Designing a nanobody against a bacterial DUF1819 protein

A proline, its ring set into a helix, marks the site where a nanobody is modelled against this target, a bacterial DUF1819 domain-containing protein. All structures and binding effects here come from structure prediction, so they are presumably sensible estimates, but none is a measurement.

Target: MTRPGEATHIHTRMMKCALEVEESRAYWQHTDGSDRAAPQQAFDAFWFGARSMPRIKVLLINLRARFDAFPPALAVLHRWPDMSPDTRKLICHWHTQLADPLYRALTGDFLAERRLGPRPEITRDLVTRWVGEQGAERWTLPTRIQLASKLLSAARAAGLVASNRDPRPLTAPRVPDDALEYALYLLRGIETAGPLLDSAYFASLGLTGGILEDRLRALPGLRFRRQGDLVDFGWRYPDLAAWADAKLGAAPVAQRAQEAAP

Starting nanobody: QVQLQESGGGLVQPGGSLRLSCAASGRIFSSASMSWFRQAPGKEREFVAVALEDDDDQFYADSVQGRFTVSRDDAKNTVYLQMNSLKPEDTAVYYCAIIEHRDDEPDLLYWGQGTQVTVSS

Structure prediction before any mutation:
Amino acid sequence: MTRPGEATHIHTRMMKCALEVEESRAYWQHTDGSDRAAPQQAFDAFWFGARSMPRIKVLLINLRARFDAFPPALAVLHRWPDMSPDTRKLICHWHTQLADPLYRALTGDFLAERRLGPRPEITRDLVTRWVGEQGAERWTLPTRIQLASKLLSAARAAGLVASNRDPRPLTAPRVPDDALEYALYLLRGIETAGPLLDSAYFASLGLTGGILEDRLRALPGLRFRRQGDLVDFGWRYPDLAAWADAKLGAAPVAQRAQEAAP
Amino acid sequence: QVQLQESGGGLVQPGGSLRLSCAASGRIFSSASMSWFRQAPGKEREFVAVALEDDDDQFYADSVQGRFTVSRDDAKNTVYLQMNSLKPEDTAVYYCAIIEHRDDEPDLLYWGQGTQVTVSS
Repeated sequence: MTRPGEATHIHTRMMKCALEVEESRAYWQHTDGSDRAAPQQAFDAFWFGARSMPRIKVLLINLRARFDAFPPALAVLHRWPDMSPDTRKLICHWHTQLADPLYRALTGDFLAERRLGPRPEITRDLVTRWVGEQGAERWTLPTRIQLASKLLSAARAAGLVASNRDPRPLTAPRVPDDALEYALYLLRGIETAGPLLDSAYFASLGLTGGILEDRLRALPGLRFRRQGDLVDFGWRYPDLAAWADAKLGAAPVAQRAQEAAP
Repeated sequence: QVQLQESGGGLVQPGGSLRLSCAASGRIFSSASMSWFRQAPGKEREFVAVALEDDDDQFYADSVQGRFTVSRDDAKNTVYLQMNSLKPEDTAVYYCAIIEHRDDEPDLLYWGQGTQVTVSS
């Protein structure tokens, strides 16, 4: 069985489908990925509200690339009870990074470096120029502007940009433990460029170096250790599915064992 | 086979207004963007404004922000540019463009013939 890999071919589907947190949530609620979702099915059942068939087709193409392409992620998300808004947006962020090399490079490299600089701000004009550098001569200026606008909208929805008007402060969102554990177990099963701890998936969120490792040491789903260049994640579960069974399938304990035991 | 025809250019005094129109004919994909460019004598053609297709958003060059307004009427395949508070620096040939974006291929650009706008005191 071949591990799925992060997307590497630059595309511009972000122009018509940004982070789309509410639509992603609706998608997870309606399918676990066992069957391919048909556009007519989503249209007839109002999965995304009163959206047109063309819009639904655009959404499904992107949602499949972001979620169905990385099993068993969609099945885990389908059964996730009471996901917090903070965790929801981060899951959308990471799955968009997995499916969109341009978004991954923007958030994990370009914005991440600027956030550490003397003026941690971004403008649409700067992103438009950066987009031009990524696409060579394929894209006209209006295309670059539209793409930059959509990329910034997605980054804002992920909590990486604090404003929709220039200059826009760069921020790092709160990353809950359940989100961080999900990302670690998800990415463990995915072929990505470079070491996991140095990846765009964490760098985009300001989780690098000692900051990230301190978080990992505190996670209940890991027994993280480092000895020089040797990293031992200390995985408590064999895979994402097992993690989800332990963390999401368990009902809250309504009665403690002491109340019923000796 | 997309054909674009601009109209509404002319001579105007500084501070005046003009409204440009660009009617498109022929086969147009439902998700093309419609934009305005301009070219002053001796300069490169530059972006002015775009009316984006999906979100009803407009983007403007810094030099015209707050003075120009772009809009589109998709039923008529027409884009408009309302130019207010015109300055001599706005003197140029204004071009309408329709841009069809395609994944993994260069953008297709369809240009109009241009319409002259002259702002002189």

Residues are numbered sequentially along each chain, without an antibody numbering scheme. The proline is the target's Pro142, and its helix continues through Thr143, Ile145, Gln146, Ser149 and Lys150. The nanobody meets this site with its framework and its binding loops, the CDRs. Each candidate carries one substitution and is compared with the parent, the best design so far.

1. What happens when the binder's Asp107, in CDR3, is changed to Asn? Predicted binding is greatly reduced. Asp107 hydrogen-bonds to the target's Thr140 and Thr143 and to the backbone of Arg138 and Thr140. With Asn, no reliable binding arrangement emerges. Asn is similar in shape but trades a charged acceptor oxygen for a donor, which probably suits this cluster poorly.

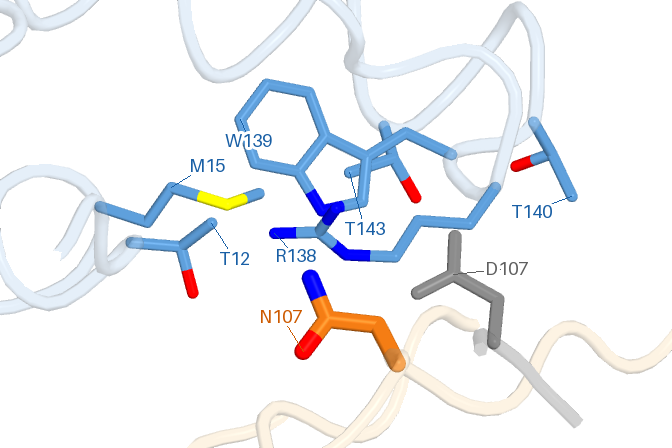
Asp107 to Asn near the target's Arg138, Thr140 and Thr143, with the old side chain gray, the new one orange and target residues blue. These views use one predicted model apiece and draw its polar contacts as dashes; only those that persist from model to model count as bonds in the text.

2. How does Glu53 to Pro, in the binder's CDR2, fare? Predicted binding is much stronger. Glu53 only grazes the target's Lys16, whereas Pro53 rests against Gln146. The binder also gains a backbone hydrogen bond from Gln58 to the target's Arg124, and its Asp103 packs against His11. Proline restricts the backbone and may hold the loop in a useful shape. This candidate becomes the parent.

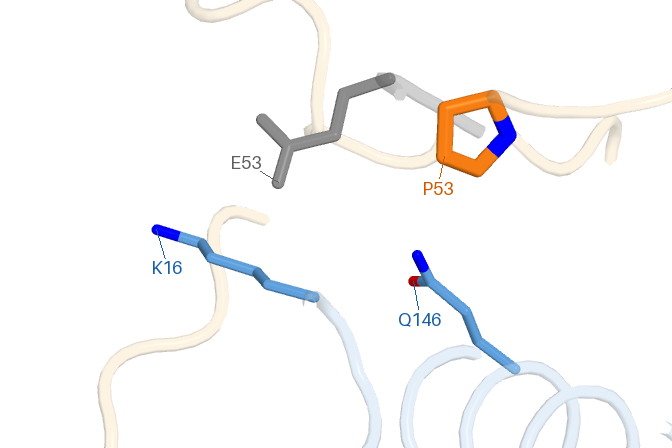
Glu53 to Pro, with the target's Lys16 and Gln146.

3. What does Phe59 to Leu do in the binder's CDR2? It is predicted to destabilize the complex severely. The Phe ring lies against the target's Arg124, Asp125 and Ile145, and the Leu candidate cannot be placed with confidence. Leu is still hydrophobic, so the ring's size or flat face may be what matters.

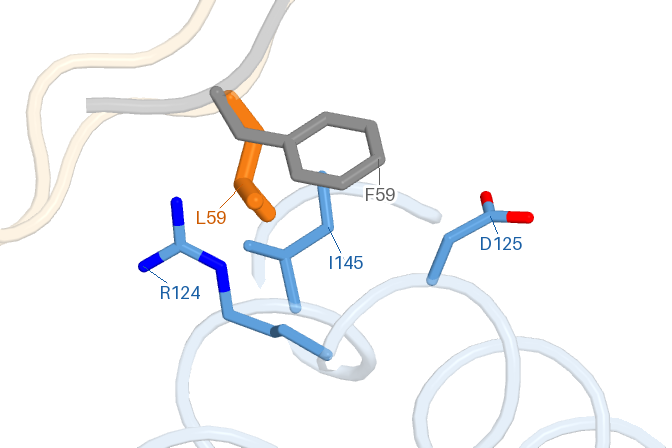
Phe59 to Leu, laid onto the parent's pose, with the target's Arg124, Asp125 and Ile145.

4. How does the binder respond to Asp107 to Ser? Predicted binding is weaker. Ser makes no lasting contact, giving up the bonds to the target's Arg138, Thr140 and Thr143. The binder's Asp103 also loses its hydrogen bonds to Thr12, and new contacts from its Ser31 to Lys16 and Gln146 apparently do not compensate. Both Asn and Ser lack the carboxylate, which suggests that this group anchors the loop.

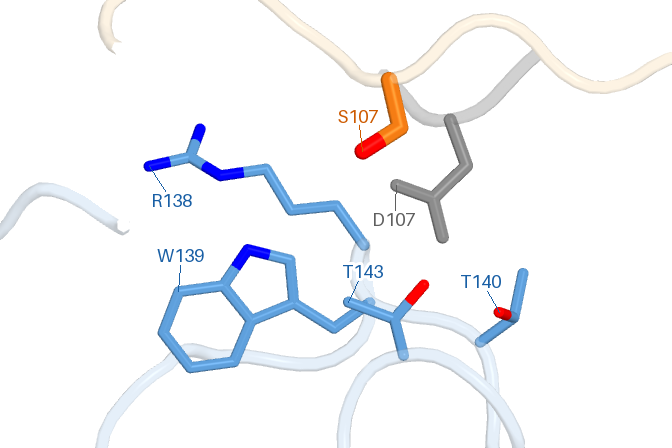
Asp107 to Ser, with the target's Arg138, Trp139, Thr140 and Thr143.

5. What follows from Leu52 to Asn in the binder's CDR2? The candidate is far inferior by the score. Leu packs against the target's Gln146, while Asn hydrogen-bonds to it. The binder shifts, gaining polar contacts through Ser33 and Asp54, but its Phe47 and Val50 leave the target's Pro142. The added polar bonds may not repay the loss of Leu's nonpolar surface.

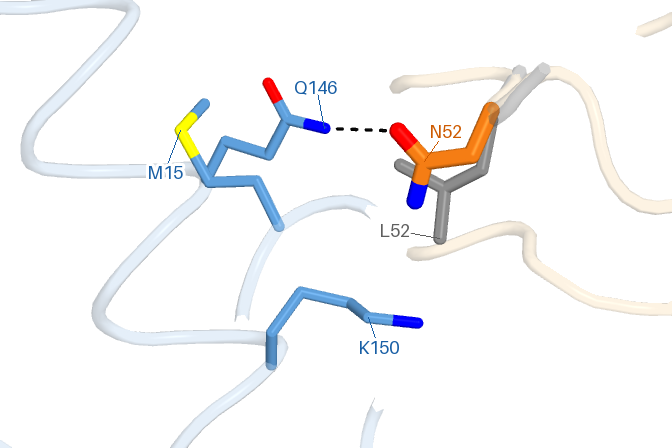
Leu52 to Asn, with the old binder laid onto the new pose beside the target's Met15, Gln146 and Lys150.

6. What is the effect of Ser35 to Met in the binder's CDR1? Predicted binding drops sharply. Ser35 just brushes the target's Pro142, and with Met no dependable pose is found. A likely reason is that the space beside the proline is too tight for a long side chain.

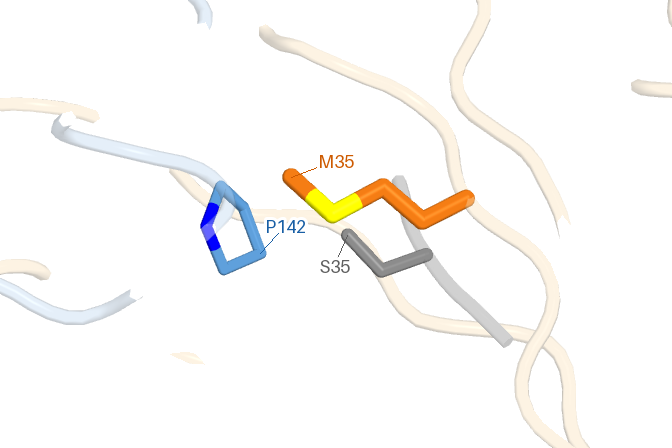
Ser35 to Met, with the target's Pro142.

7. How does Asp104 to Asn, in the binder's CDR3, compare? Predicted binding is essentially unchanged. Asp104 packs against the target's His9 and hydrogen-bonds to it, and Asn keeps the hydrogen bond. The charge seems dispensable here, unlike at position 107. With nothing gained, the parent keeps Asp.

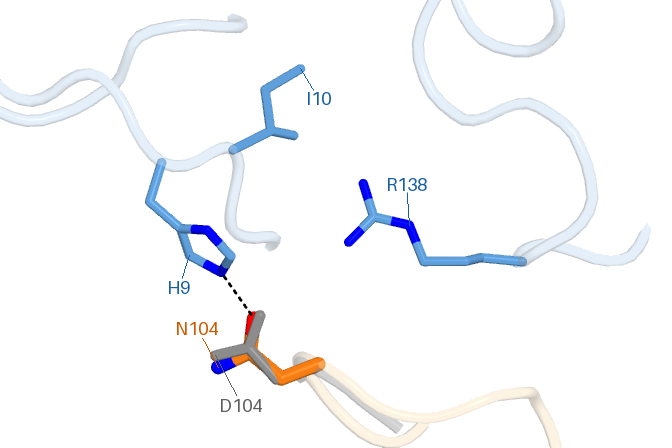
Asp104 to Asn, with the target's His9, Ile10 and Arg138.

8. What comes of His101 to Met in the binder's CDR3? Predicted binding is improved. Met gives up a hydrogen bond to the target's Thr12, keeps the packing against Thr12, Met15 and Thr143, and also reaches Leu147. A flexible, nonpolar chain plausibly fits this patch better than a polar ring. The binder shifts too: Ser33 and Val50 engage the target's Gln146, Phe37 meets Ile145, and Phe47 and Val50 leave Pro142. Much of this also occurs with Asn52, so the shift alone does not explain the gain. Met101 joins Pro53 in the parent.

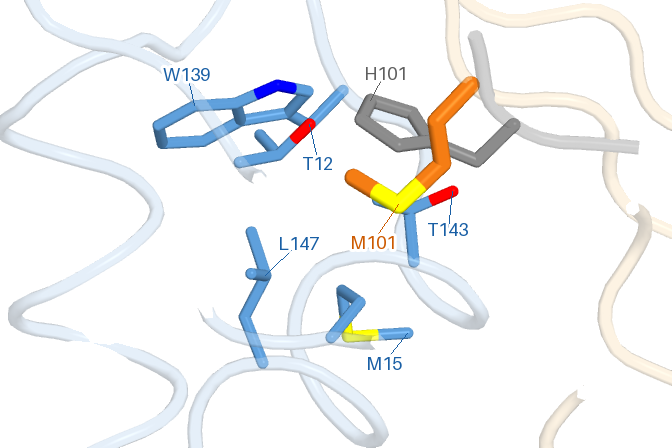
His101 to Met, with the target's Thr12, Met15, Thr143 and Leu147.

9. What does Ser31 to Asp do in the binder's CDR1? It is predicted to stabilize the complex. Ser31 scarcely reaches the target's Lys16, whereas Asp forms a salt bridge with it. Placing a negative charge beside the lysine is the likely source of the gain. The parent now carries Asp31, Pro53 and Met101.

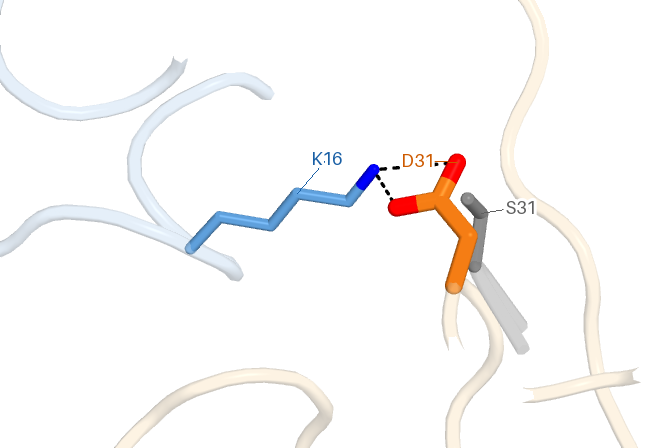
Ser31 to Asp, with the target's Lys16.

10. How does Leu109 to Val, in the binder's CDR3, turn out? Predicted binding is much weaker. Leu lies against the target's Thr140 and Pro142, while the shorter Val only skims Thr140. The binder moves, returning Phe47 and Val50 to Pro142 and losing the contacts of Ser33 and Val50 with Gln146. Leu's extra reach appears to support the parent's pose.

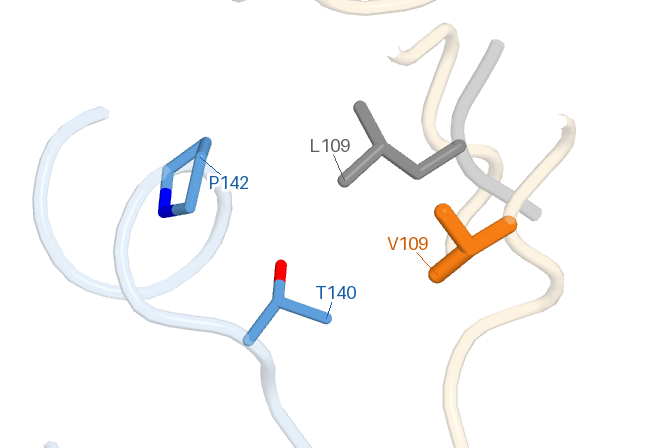
Leu109 to Val, with the target's Thr140 and Pro142.

11. What happens with Ser33 to Ile in the binder's CDR1? Predicted binding is heavily reduced. Ser33 hydrogen-bonds to the target's Gln146, and the Ile candidate has no trustworthy pose. Ile lacks the hydroxyl and adds branched bulk, and either change could be responsible.

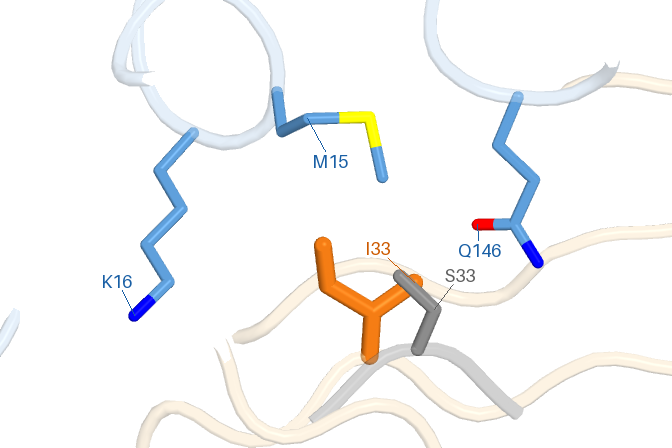
Ser33 to Ile, with the target's Met15, Lys16 and Gln146.

12. How does the binder fare with Phe59 to Gln? This candidate is greatly inferior by the score. In the current parent, the ring rests on the target's Ser149, Lys150 and Ser153. Gln instead hydrogen-bonds to Arg124 and touches Ile145. The pose changes, and the binder loses Asp31's salt bridge, Ser33's hydrogen bond and Pro53's packing against Lys16. As with Leu, the missing aromatic surface is a plausible cause.

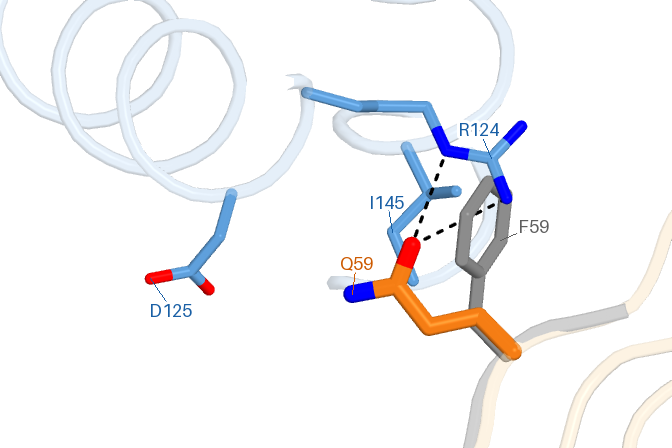
Phe59 to Gln, with the old binder laid onto the new pose beside the target's Arg124, Asp125 and Ile145.

13. What results from Asp57 to Arg in the binder's CDR2? The substitution is predicted to destabilize the complex strongly. Asp57 packs against the target's Lys150 and forms a salt bridge with it, while Arg leaves the binder's placement uncertain. The charge reversal probably turns an attraction into a repulsion.

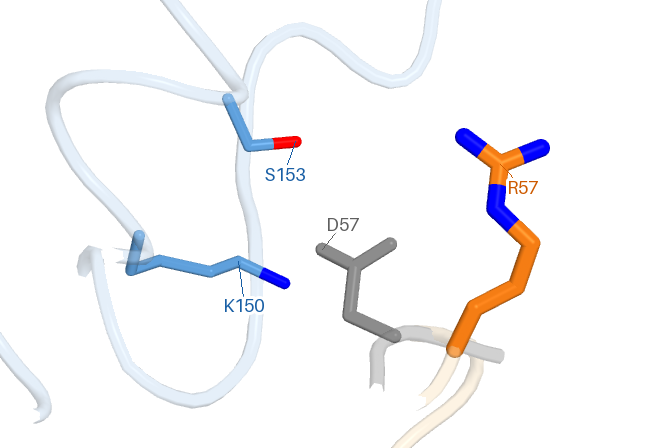
Asp57 to Arg, laid onto the parent's pose, with the target's Lys150 and Ser153.

14. What is the effect of Ala32 to Asp in the binder's CDR1? Predicted binding falls steeply. Ala32 has no persistent contact with the target, yet the Asp candidate yields no convincing pose. The contacts do not explain this, though a larger, charged residue might disturb the loop's own shape.

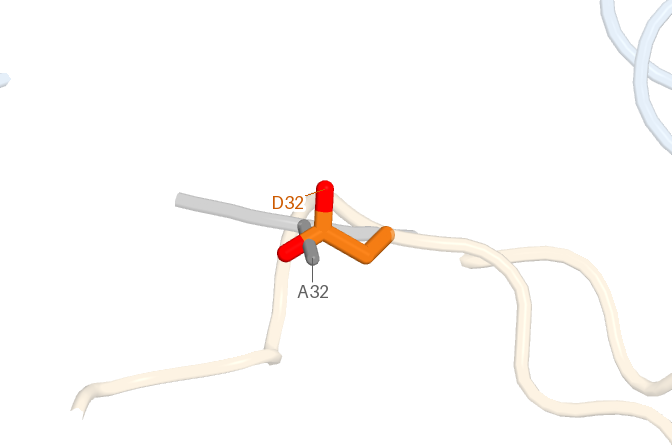
Ala32 to Asp, with no target residue close enough to draw.

15. How does Leu108 to Arg, in the binder's CDR3, compare? Predicted binding is far weaker. Neither residue touches the target consistently. Elsewhere, the binder's Pro53 and Asp57 lose their packing against Lys16 and Lys150, while its Asp55 gains a salt bridge to the target's Arg55 and its Asp62 meets Asp166. The effect seems indirect, and its cause is unclear.

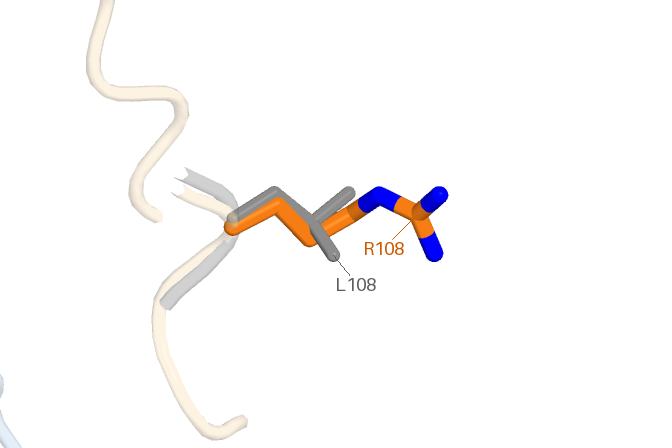
Leu108 to Arg, with no target residue close enough to draw.

16. What does Phe59 to Leu do in the current parent? Predicted binding is again greatly reduced. Leu touches the target's Gln146 and Ser149 but misses Lys150 and Ser153, which Phe covers. The binder's Pro53 and Asp57 also lose their packing against the lysines. Phe is thus favored in both parents, although its neighbors differ.

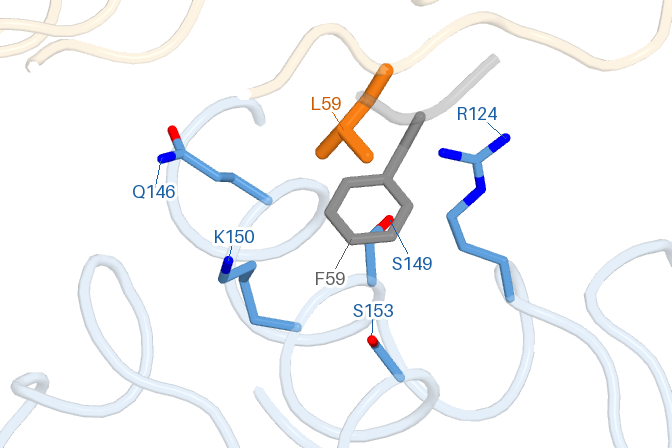
Phe59 to Leu, with the target's Gln146, Ser149, Lys150 and Ser153.

The best design combines Ser31 to Asp, Glu53 to Pro and His101 to Met. Its predicted binding is much stronger than that of the start, and its interface is modelled with confidence.

Final nanobody: QVQLQESGGGLVQPGGSLRLSCAASGRIFSDASMSWFRQAPGKEREFVAVALPDDDDQFYADSVQGRFTVSRDDAKNTVYLQMNSLKPEDTAVYYCAIIEMRDDEPDLLYWGQGTQVTVSS

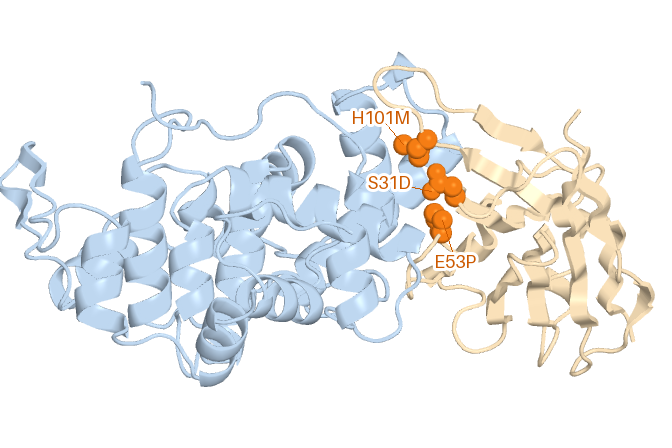
The final complex, with the target pale blue, the binder pale orange and the side chains that differ from the start as orange spheres.

For this target, the predictions favor nonpolar packing along the Pro142 helix, flanked by well-placed acidic groups. The binder's Leu109 covers Thr140 and Pro142, Met101 fills the patch by Met15 and Thr143, and aromatic Phe59 lies across Ser149, Lys150 and Ser153. In CDR2, they also favor Leu at 52 and rigid Pro at 53. The binder's Phe37, Phe47, Val50, Ile99 and Trp111 pack against the same helix, but remain untested.

Among the polar contacts, the predictions favor binder Asp107 at the target's Thr140 and Thr143, Asp31 at Lys16, Asp57 at Lys150 and a small hydroxyl at position 33 facing Gln146. Position 104 accepts Asp or Asn. They disfavor removing the carboxylate at 107, reversing the charge at 57, adding bulk at 33 or 35, shortening 109, and replacing Leu52 with a polar amide or Phe59 with a nonaromatic residue. They also disfavor Asp at 32 and Arg at 108, even though the original residues there make no steady contact with the target.